The starting design was a 64-residue minibinder that laid two helices against a PUA domain-containing protein from Halobacteria.

Target sequence: MTDADERDRRQLRTVADYQFGRGAGAALFPEAEALRIDRTSSGRPSQVHADAGRVVTYAVDGRFTLGVEGGRRLLAALDPPAYRVVVGEESEPFVRDGKNAFAKFVRDVDPRIRPGDEVVVVDESDALLAVGRAELSADAMADFGTGMAVKVRSGHAGPA

Starting binder sequence: DDDDEEDEAELIRSRIRYKKYKKFLKLMLKDGDEDDEDVKEGIADAKAMIRKYRRKIRRLRRRR

This is the structural model for those sequences.
Amino acid sequence: MTDADERDRRQLRTVADYQFGRGAGAALFPEAEALRIDRTSSGRPSQVHADAGRVVTYAVDGRFTLGVEGGRRLLAALDPPAYRVVVGEESEPFVRDGKNAFAKFVRDVDPRIRPGDEVVVVDESDALLAVGRAELSADAMADFGTGMAVKVRSGHAGPA
Amino acid sequence: DDDDEEDEAELIRSRIRYKKYKKFLKLMLKDGDEDDEDVKEGIADAKAMIRKYRRKIRRLRRRR
């Protein structure tokens, strides 16, 4: 694990902006913040950590998967409904414990979500509950109301 | 003292979580897609969490 240099930060921000939109890179990888990078044996970045926790991981397709800290940062920077799957209070403790989100309990969703997208799972007050991968499109979550909507990678325990 | 307050707060949180998991399970079973393997897994997970928090509530009540 090594400290991120200026070139690393530029590349990370470029990927984030491409994947999540303008401003995502600055939000995930702020200037002057100490970030640490785990690398593959070939030297490519694999994970990015802040003091608060994992921000992102590179997937093999060159896109990021989110850590809880990454989800928190994106949620703060991107306006609703961007990348959000909103669930009802019934799901909140389940999802915070790292269990999957089910379409039956989805209250609202970013209409641009497609299967495979990295998403944040939030409550109806836009508070972060978890990060994970959408398993259904936004239309499928809204129209069918059945099946697993998000395969949760990590739940957020909530405020201390 | 601080330990008693923390235990009481954890008991309250555990009761709330227990009730929410029971409601979640009830709703998953109502008109659910019982043949969907992901739904079955979610049901099993909810049952396990209900058992977990029931035991936790019992332990916390015994310390009182």

All structures and effects on binding described here were computed by structure prediction, and none was measured.

The binder's first helix supplied most of the interface. Its F24, L27 and M28 covered an aromatic patch formed by target F94, F102 and F105, while binder K20 made a salt bridge with target E92 and binder K23 lay against target E90. Binder Y21 rested on target P93 and F94 and formed hydrogen bonds to the P93 backbone and to D97. From the second helix, D38 reached target M148, D45 met target F94 and K99, and M49 touched target D97. Each candidate was made from and compared with the template, the best design up to that point, which was initially the starting design. Mutations always refer to the binder.

## Candidate 1: L27A

L27A, in the first helix, was predicted to be tolerated, and the template was unchanged. The leucine had contacted target E90 and F105, with a hydrogen bond from its backbone to target K104. Alanine lost E90 but kept the other interactions, suggesting that the full length of leucine was dispensable.

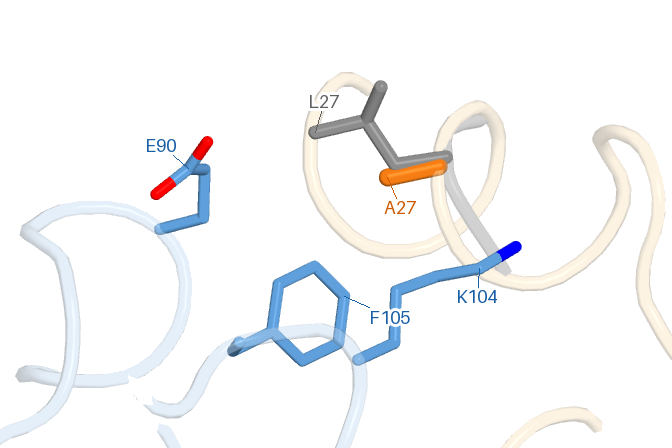
L27A is shown with the old side chain in gray, the new one in orange and target E90, K104 and F105 in blue. Only one of the repeated predictions is pictured each time, with dashes for its possible hydrogen bonds; the text counts only contacts that most of the models share.

## Candidate 2: M49R

With M49R, in the second helix, predicted binding was weaker, and the mutation was dropped. The methionine had rested against target D97. Although arginine could in principle pair with that aspartate, the candidate could not be placed reliably on the target, so no contacts were available to explain the loss.

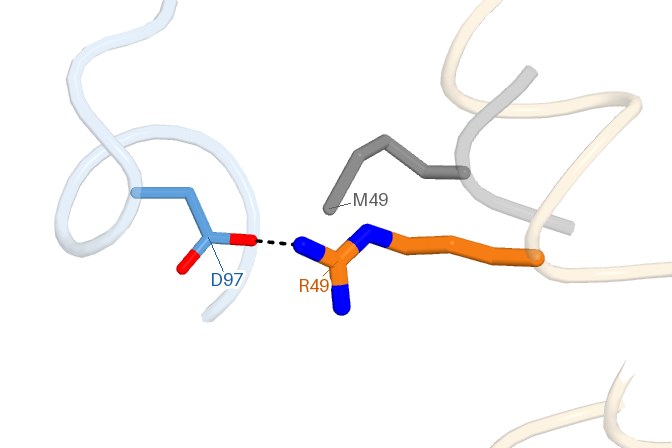
M49R is shown beside target D97.

## Candidate 3: M28Y

The M28Y candidate was expected to be a much weaker binder and was discarded. In the template, this first-helix methionine lay against target F102 and F105, whereas the tyrosine variant had no dependable binding geometry. A flexible, nonpolar chain may fit against these rings in a way that a rigid, hydroxyl-bearing ring cannot.

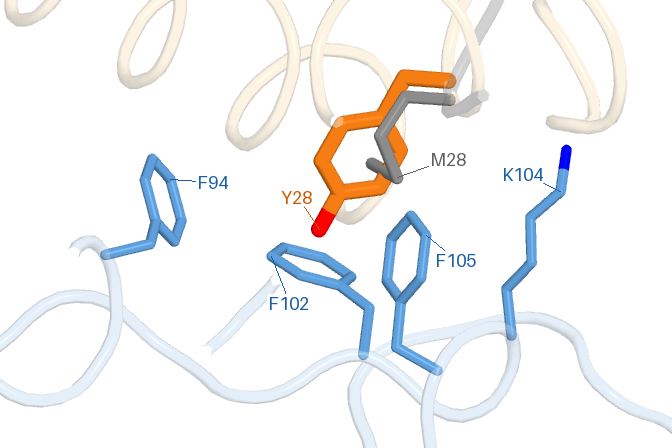
M28Y is overlaid on the template's pose, with target F94, F102, K104 and F105.

## Candidate 4: D38P

D38P left predicted binding essentially unchanged and was not adopted. Both aspartate and proline at this second-helix position touched target M148. That contact apparently did not require a negative charge, and the position's place near the start of the helix may have allowed a residue that usually disrupts helices.

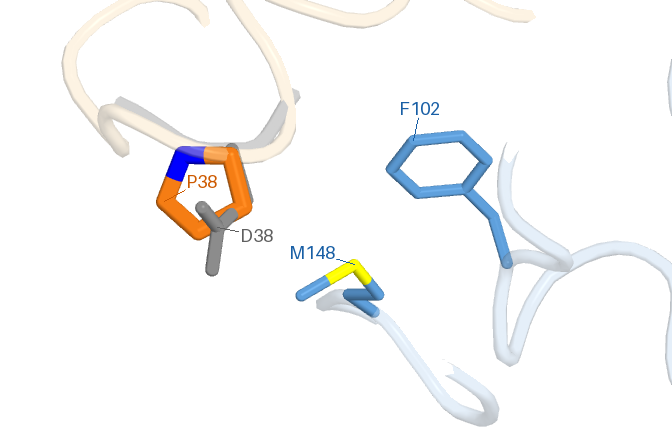
D38P is shown with target F102 and M148.

## Candidate 5: K23I

For K23I, in the first helix, the predicted effect was neutral, so the template stayed. The lysine had leaned on target E90, while isoleucine found no consistent partner. Elsewhere, binder R17 gained a hydrogen bond to the backbone of target P93. Either these changes offset each other or neither mattered much.

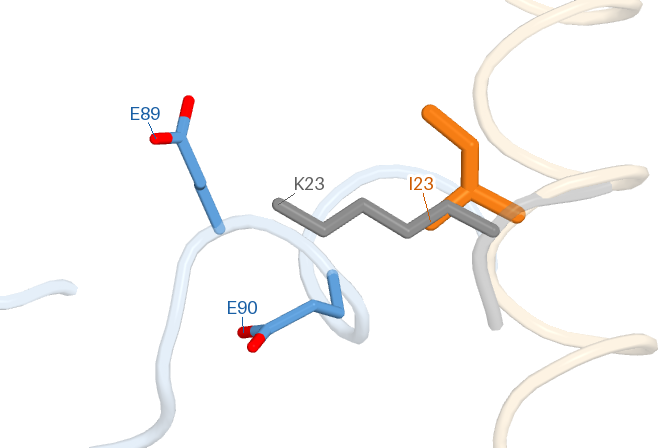
K23I is shown near target E89 and E90.

## Candidate 6: D36E

The loop mutation D36E was predicted to make little difference and was not retained. Aspartate had only grazed target G147, and the longer glutamate formed a hydrogen bond to target T146. Target K104 also gained a hydrogen bond with the backbone of binder M28 and a salt bridge with binder D33. These added polar contacts brought no evident benefit, perhaps because water competes well for such groups.

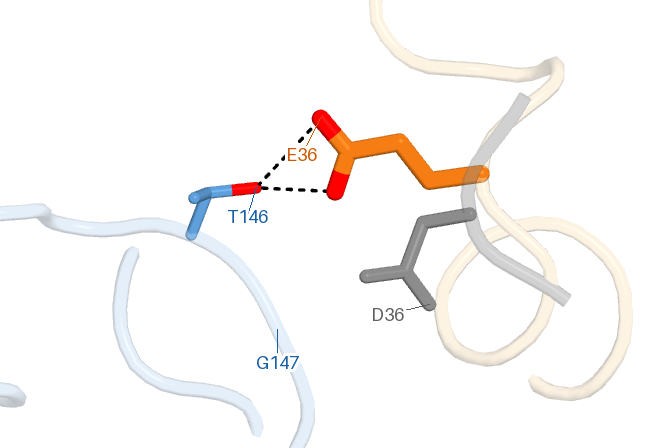
D36E is shown with target T146 and G147.

## Candidate 7: K23R

K23R was expected to bind about as well as the template, which was kept. Arginine preserved the positive charge but made only marginal contact with target E90, against which lysine had rested. Together with K23I, this suggested that position 23 contributed little through either charge or shape.

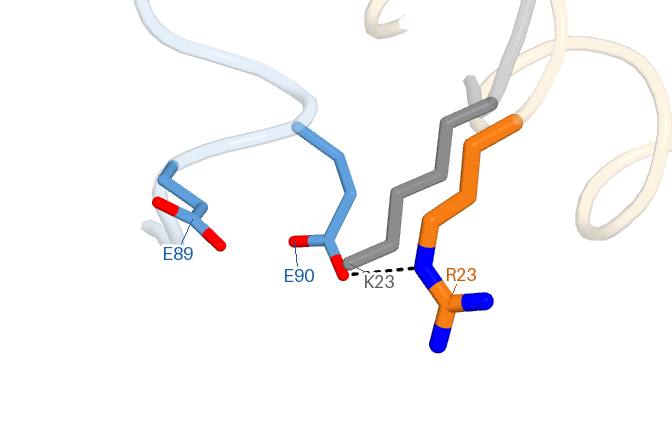
K23R is shown alongside target E89 and E90.

## Candidate 8: F24M

F24M was predicted to be damaging, and the template retained phenylalanine. This first-helix residue sat at the center of the interface, touching target S91, F94, F102 and F105. With methionine, the binder's placement became uncertain. In this sequence background, the broad ring probably helped to seat the helix on the aromatic patch.

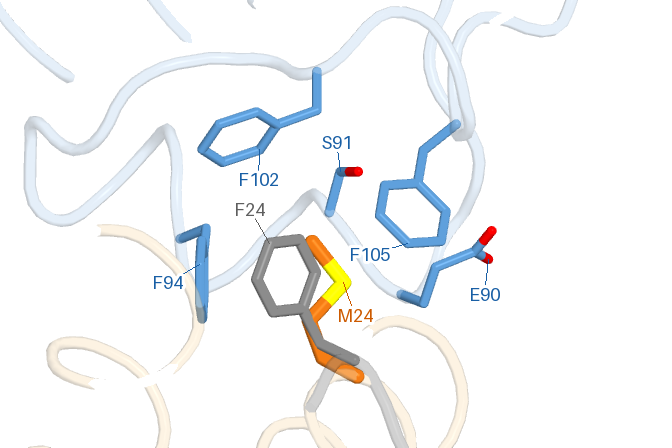
F24M is shown among target E90, S91, F94, F102 and F105.

## Candidate 9: Y53E

With Y53E, predicted binding was stronger, and this candidate became the template. The second-helix tyrosine had only brushed target D97, and glutamate made no persistent contact with the target. Binder Y21 also lost its hydrogen bonds to the target's P93 backbone and D97. The contacts therefore did not explain the gain. One possibility is that glutamate stabilized the second helix, which is rich in lysine and arginine around this position.

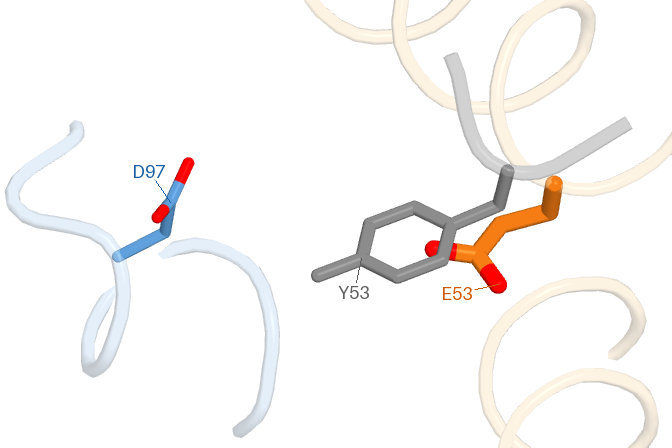
Y53E is shown with target D97.

## Candidate 10: F24K

F24K had a strongly negative predicted effect and was rejected. In the new template, phenylalanine contacted target F94, F102 and F105, but no reliable complex emerged for the lysine variant. Burying a charged amine among these rings would cost it its water shell, a plausible cause of the loss.

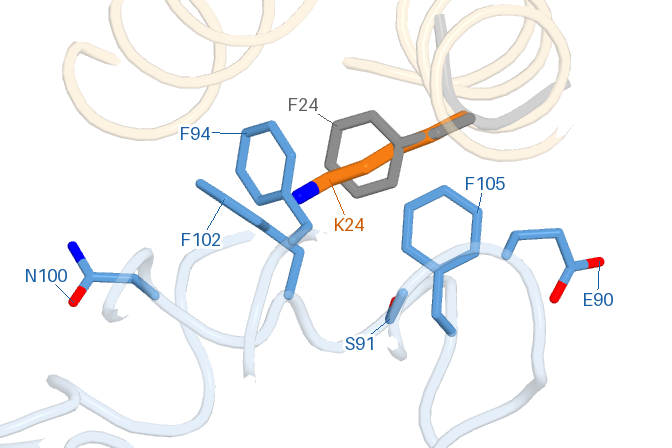
F24K is superimposed on the template's pose, with target residues including F94, N100, F102 and F105.

## Candidate 11: L27V

L27V was predicted to be advantageous and joined Y53E in the template. Leucine had touched target E90 and F105. Valine kept F105 and lay against target K104 in place of E90, and binder D31 also came into contact with K104. The compact, branched side chain may have let this end of the first helix settle closer while offering more nonpolar surface than alanine, although the neutral L27A had been tested on an earlier template.

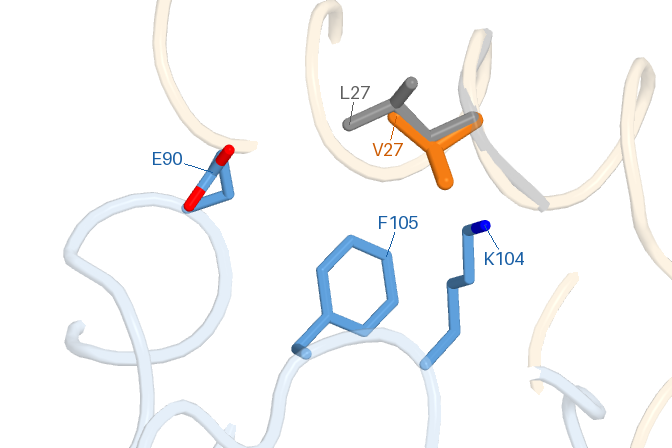
L27V is shown with target E90, K104 and F105.

## Candidate 12: F24K

F24K, repeated on the template carrying V27, was again expected to give a much weaker binder and was set aside. Here phenylalanine had contacted target E90, F94, F102 and F105, and the lysine variant once more lacked a well-defined position. The nearby E90 carboxylate evidently did not compensate for bringing a charge onto the aromatic patch.

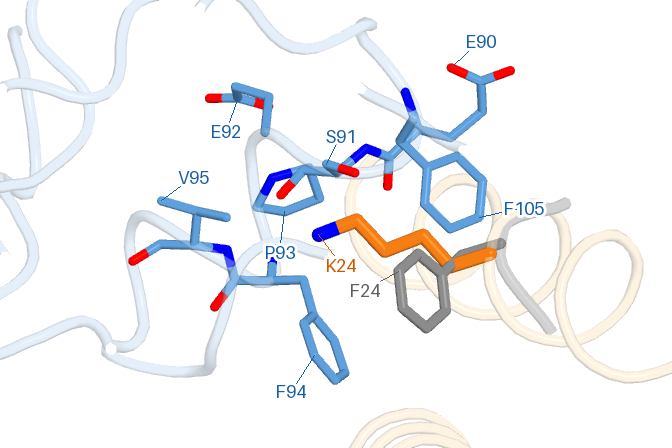
F24K is laid onto the template's pose, with target residues including E90, E92, P93, F94 and F105.

## Candidate 13: K20R+F24M

The K20R+F24M candidate was expected to be a stronger binder, and both mutations were carried forward. Binder K20 had touched target E89 and P93 and formed a salt bridge with E92. Arginine kept these interactions and added a salt bridge with target E89 and contact with E90, consistent with its broad guanidinium group spanning neighboring carboxylates. One helical turn away, methionine retained target F94 and F105 but lost the phenylalanine's contacts with E90 and F102.

F24M alone had been unfavorable in the starting design, but the template had since acquired Y53E and L27V, and K20R was never tested alone. The gain could thus be assigned only to the pair.

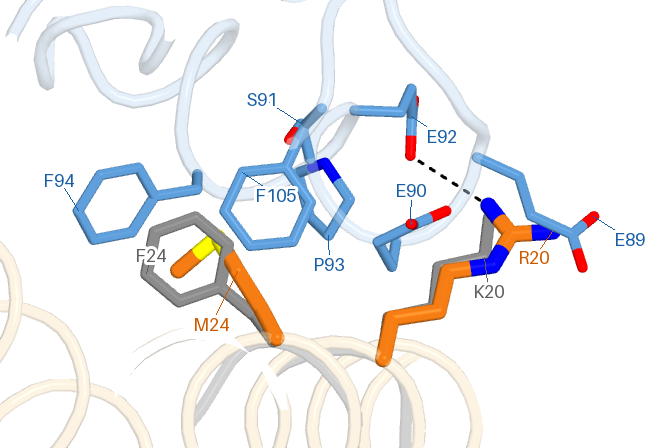
K20R+F24M is shown with target residues including E89, E90, E92, P93, F94 and F105.

## Candidate 14: G32M

For G32M, the predicted effect was positive, and the mutation entered the template. Glycine, in the loop between the helices, had made no stable contact with the target. Methionine reached target F102 and K104, probably extending the nonpolar cover over the aromatic patch. Elsewhere, binder Y21 regained its hydrogen bond to the target P93 backbone, binder M49 gained contacts with target D97 and K99, and binder V39 lost contact with target F102. A small adjustment of the whole interface may therefore also have contributed.

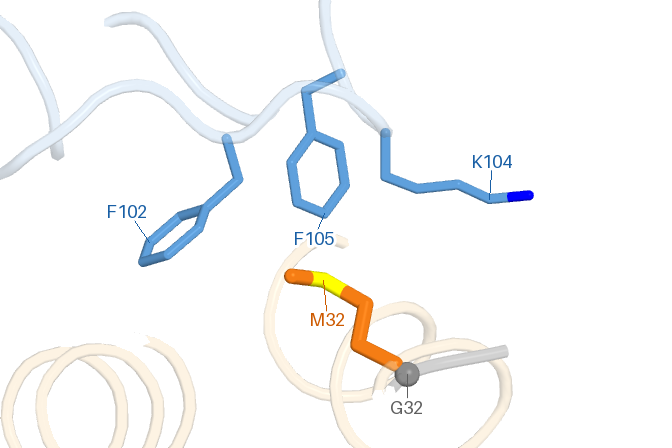
G32M is shown beside target F102, K104 and F105.

## Candidate 15: M24F+D38E

With M24F+D38E, predicted binding was weaker, and neither mutation was kept. Binder M24 had touched target E90, F94 and F105 in this template, and the restored phenylalanine kept these and added F102. At binder position 38, glutamate contacted target M148 as aspartate had. The contacts offered no clear reason for the decline, and the effects of the two mutations could not be separated.

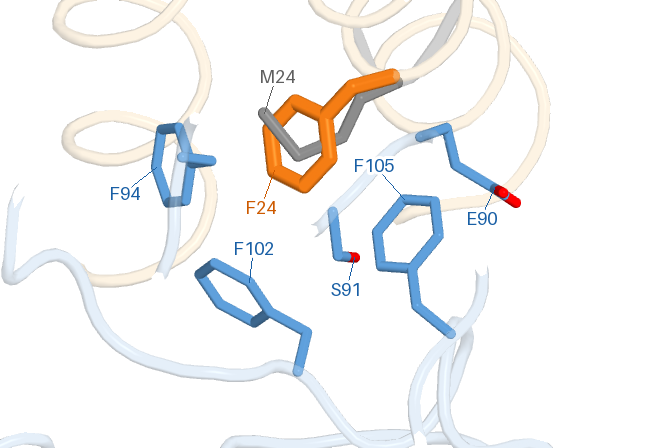
M24F is shown with target E90, S91, F94, F102 and F105.

## Candidate 16: M24Y

M24Y was predicted to be severely damaging and was not adopted. Tyrosine kept the methionine's contacts with target F94 and F105 but exchanged E90 for S91, and binder R20 also lost its contact with target E90. The longer, rigid side chain with its polar hydroxyl may have fitted this site poorly and displaced the neighboring turn of helix.

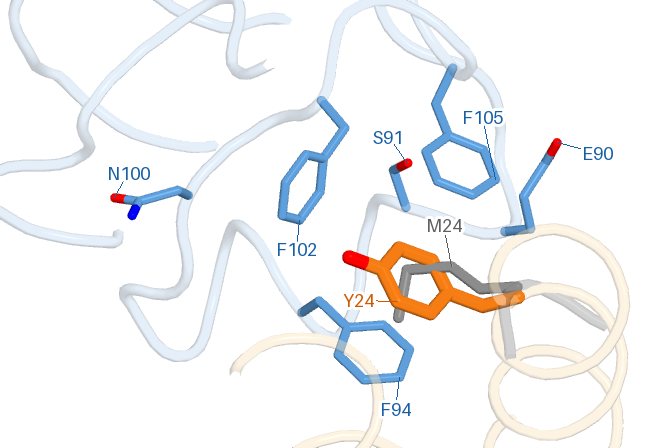
M24Y is shown among target E90, S91, F94, N100, F102 and F105.

## The final design and what the predictions favored

The best design was candidate 14, which carried K20R+F24M+L27V+G32M+Y53E. It was expected to be a much stronger binder than the starting design, and its interface was predicted with confidence.

Final binder sequence: DDDDEEDEAELIRSRIRYKRYKKMLKVMLKDMDEDDEDVKEGIADAKAMIRKERRKIRRLRRRR

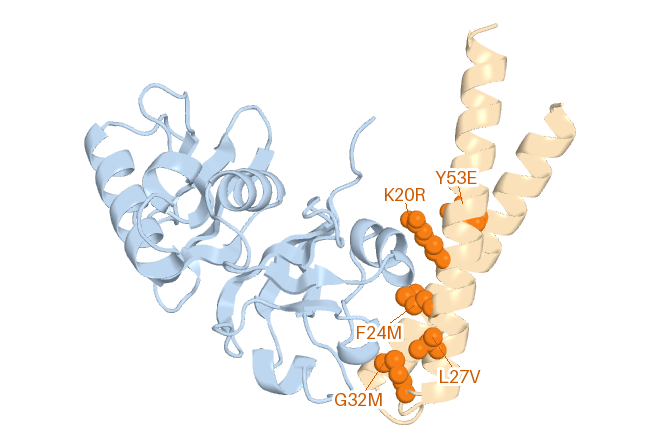
The whole final complex is shown with the target in pale blue, the binder in pale orange and the side chains that differ from the start as orange spheres.

The predictions favored nonpolar cover over target F94, F102 and F105: methionines at binder positions 24 and 28, a compact valine at 27, and a loop methionine at 32 that also reached target K104. The choice at position 24 appeared to depend on context, with phenylalanine preferred in the starting design and methionine accepted later alongside R20. Complementary charges bordered this core, as binder R20 paired with target E89 and E92, binder D31 with target K104, and binder D45 with target K99, although these pairings were not tested individually. Binder Y21 and M49 covered the target surface around P93, F94 and D97, and glutamate was favored over tyrosine at binder position 53 without any lasting contact.

Binder positions 23, 36 and 38 accepted the single mutations tried but gained nothing from them. The predictions argued against arginine at binder position 49 and, most strongly, against placing a charge or a bulky polar ring on the aromatic patch, as with lysine at 24 or tyrosine at 24 or 28.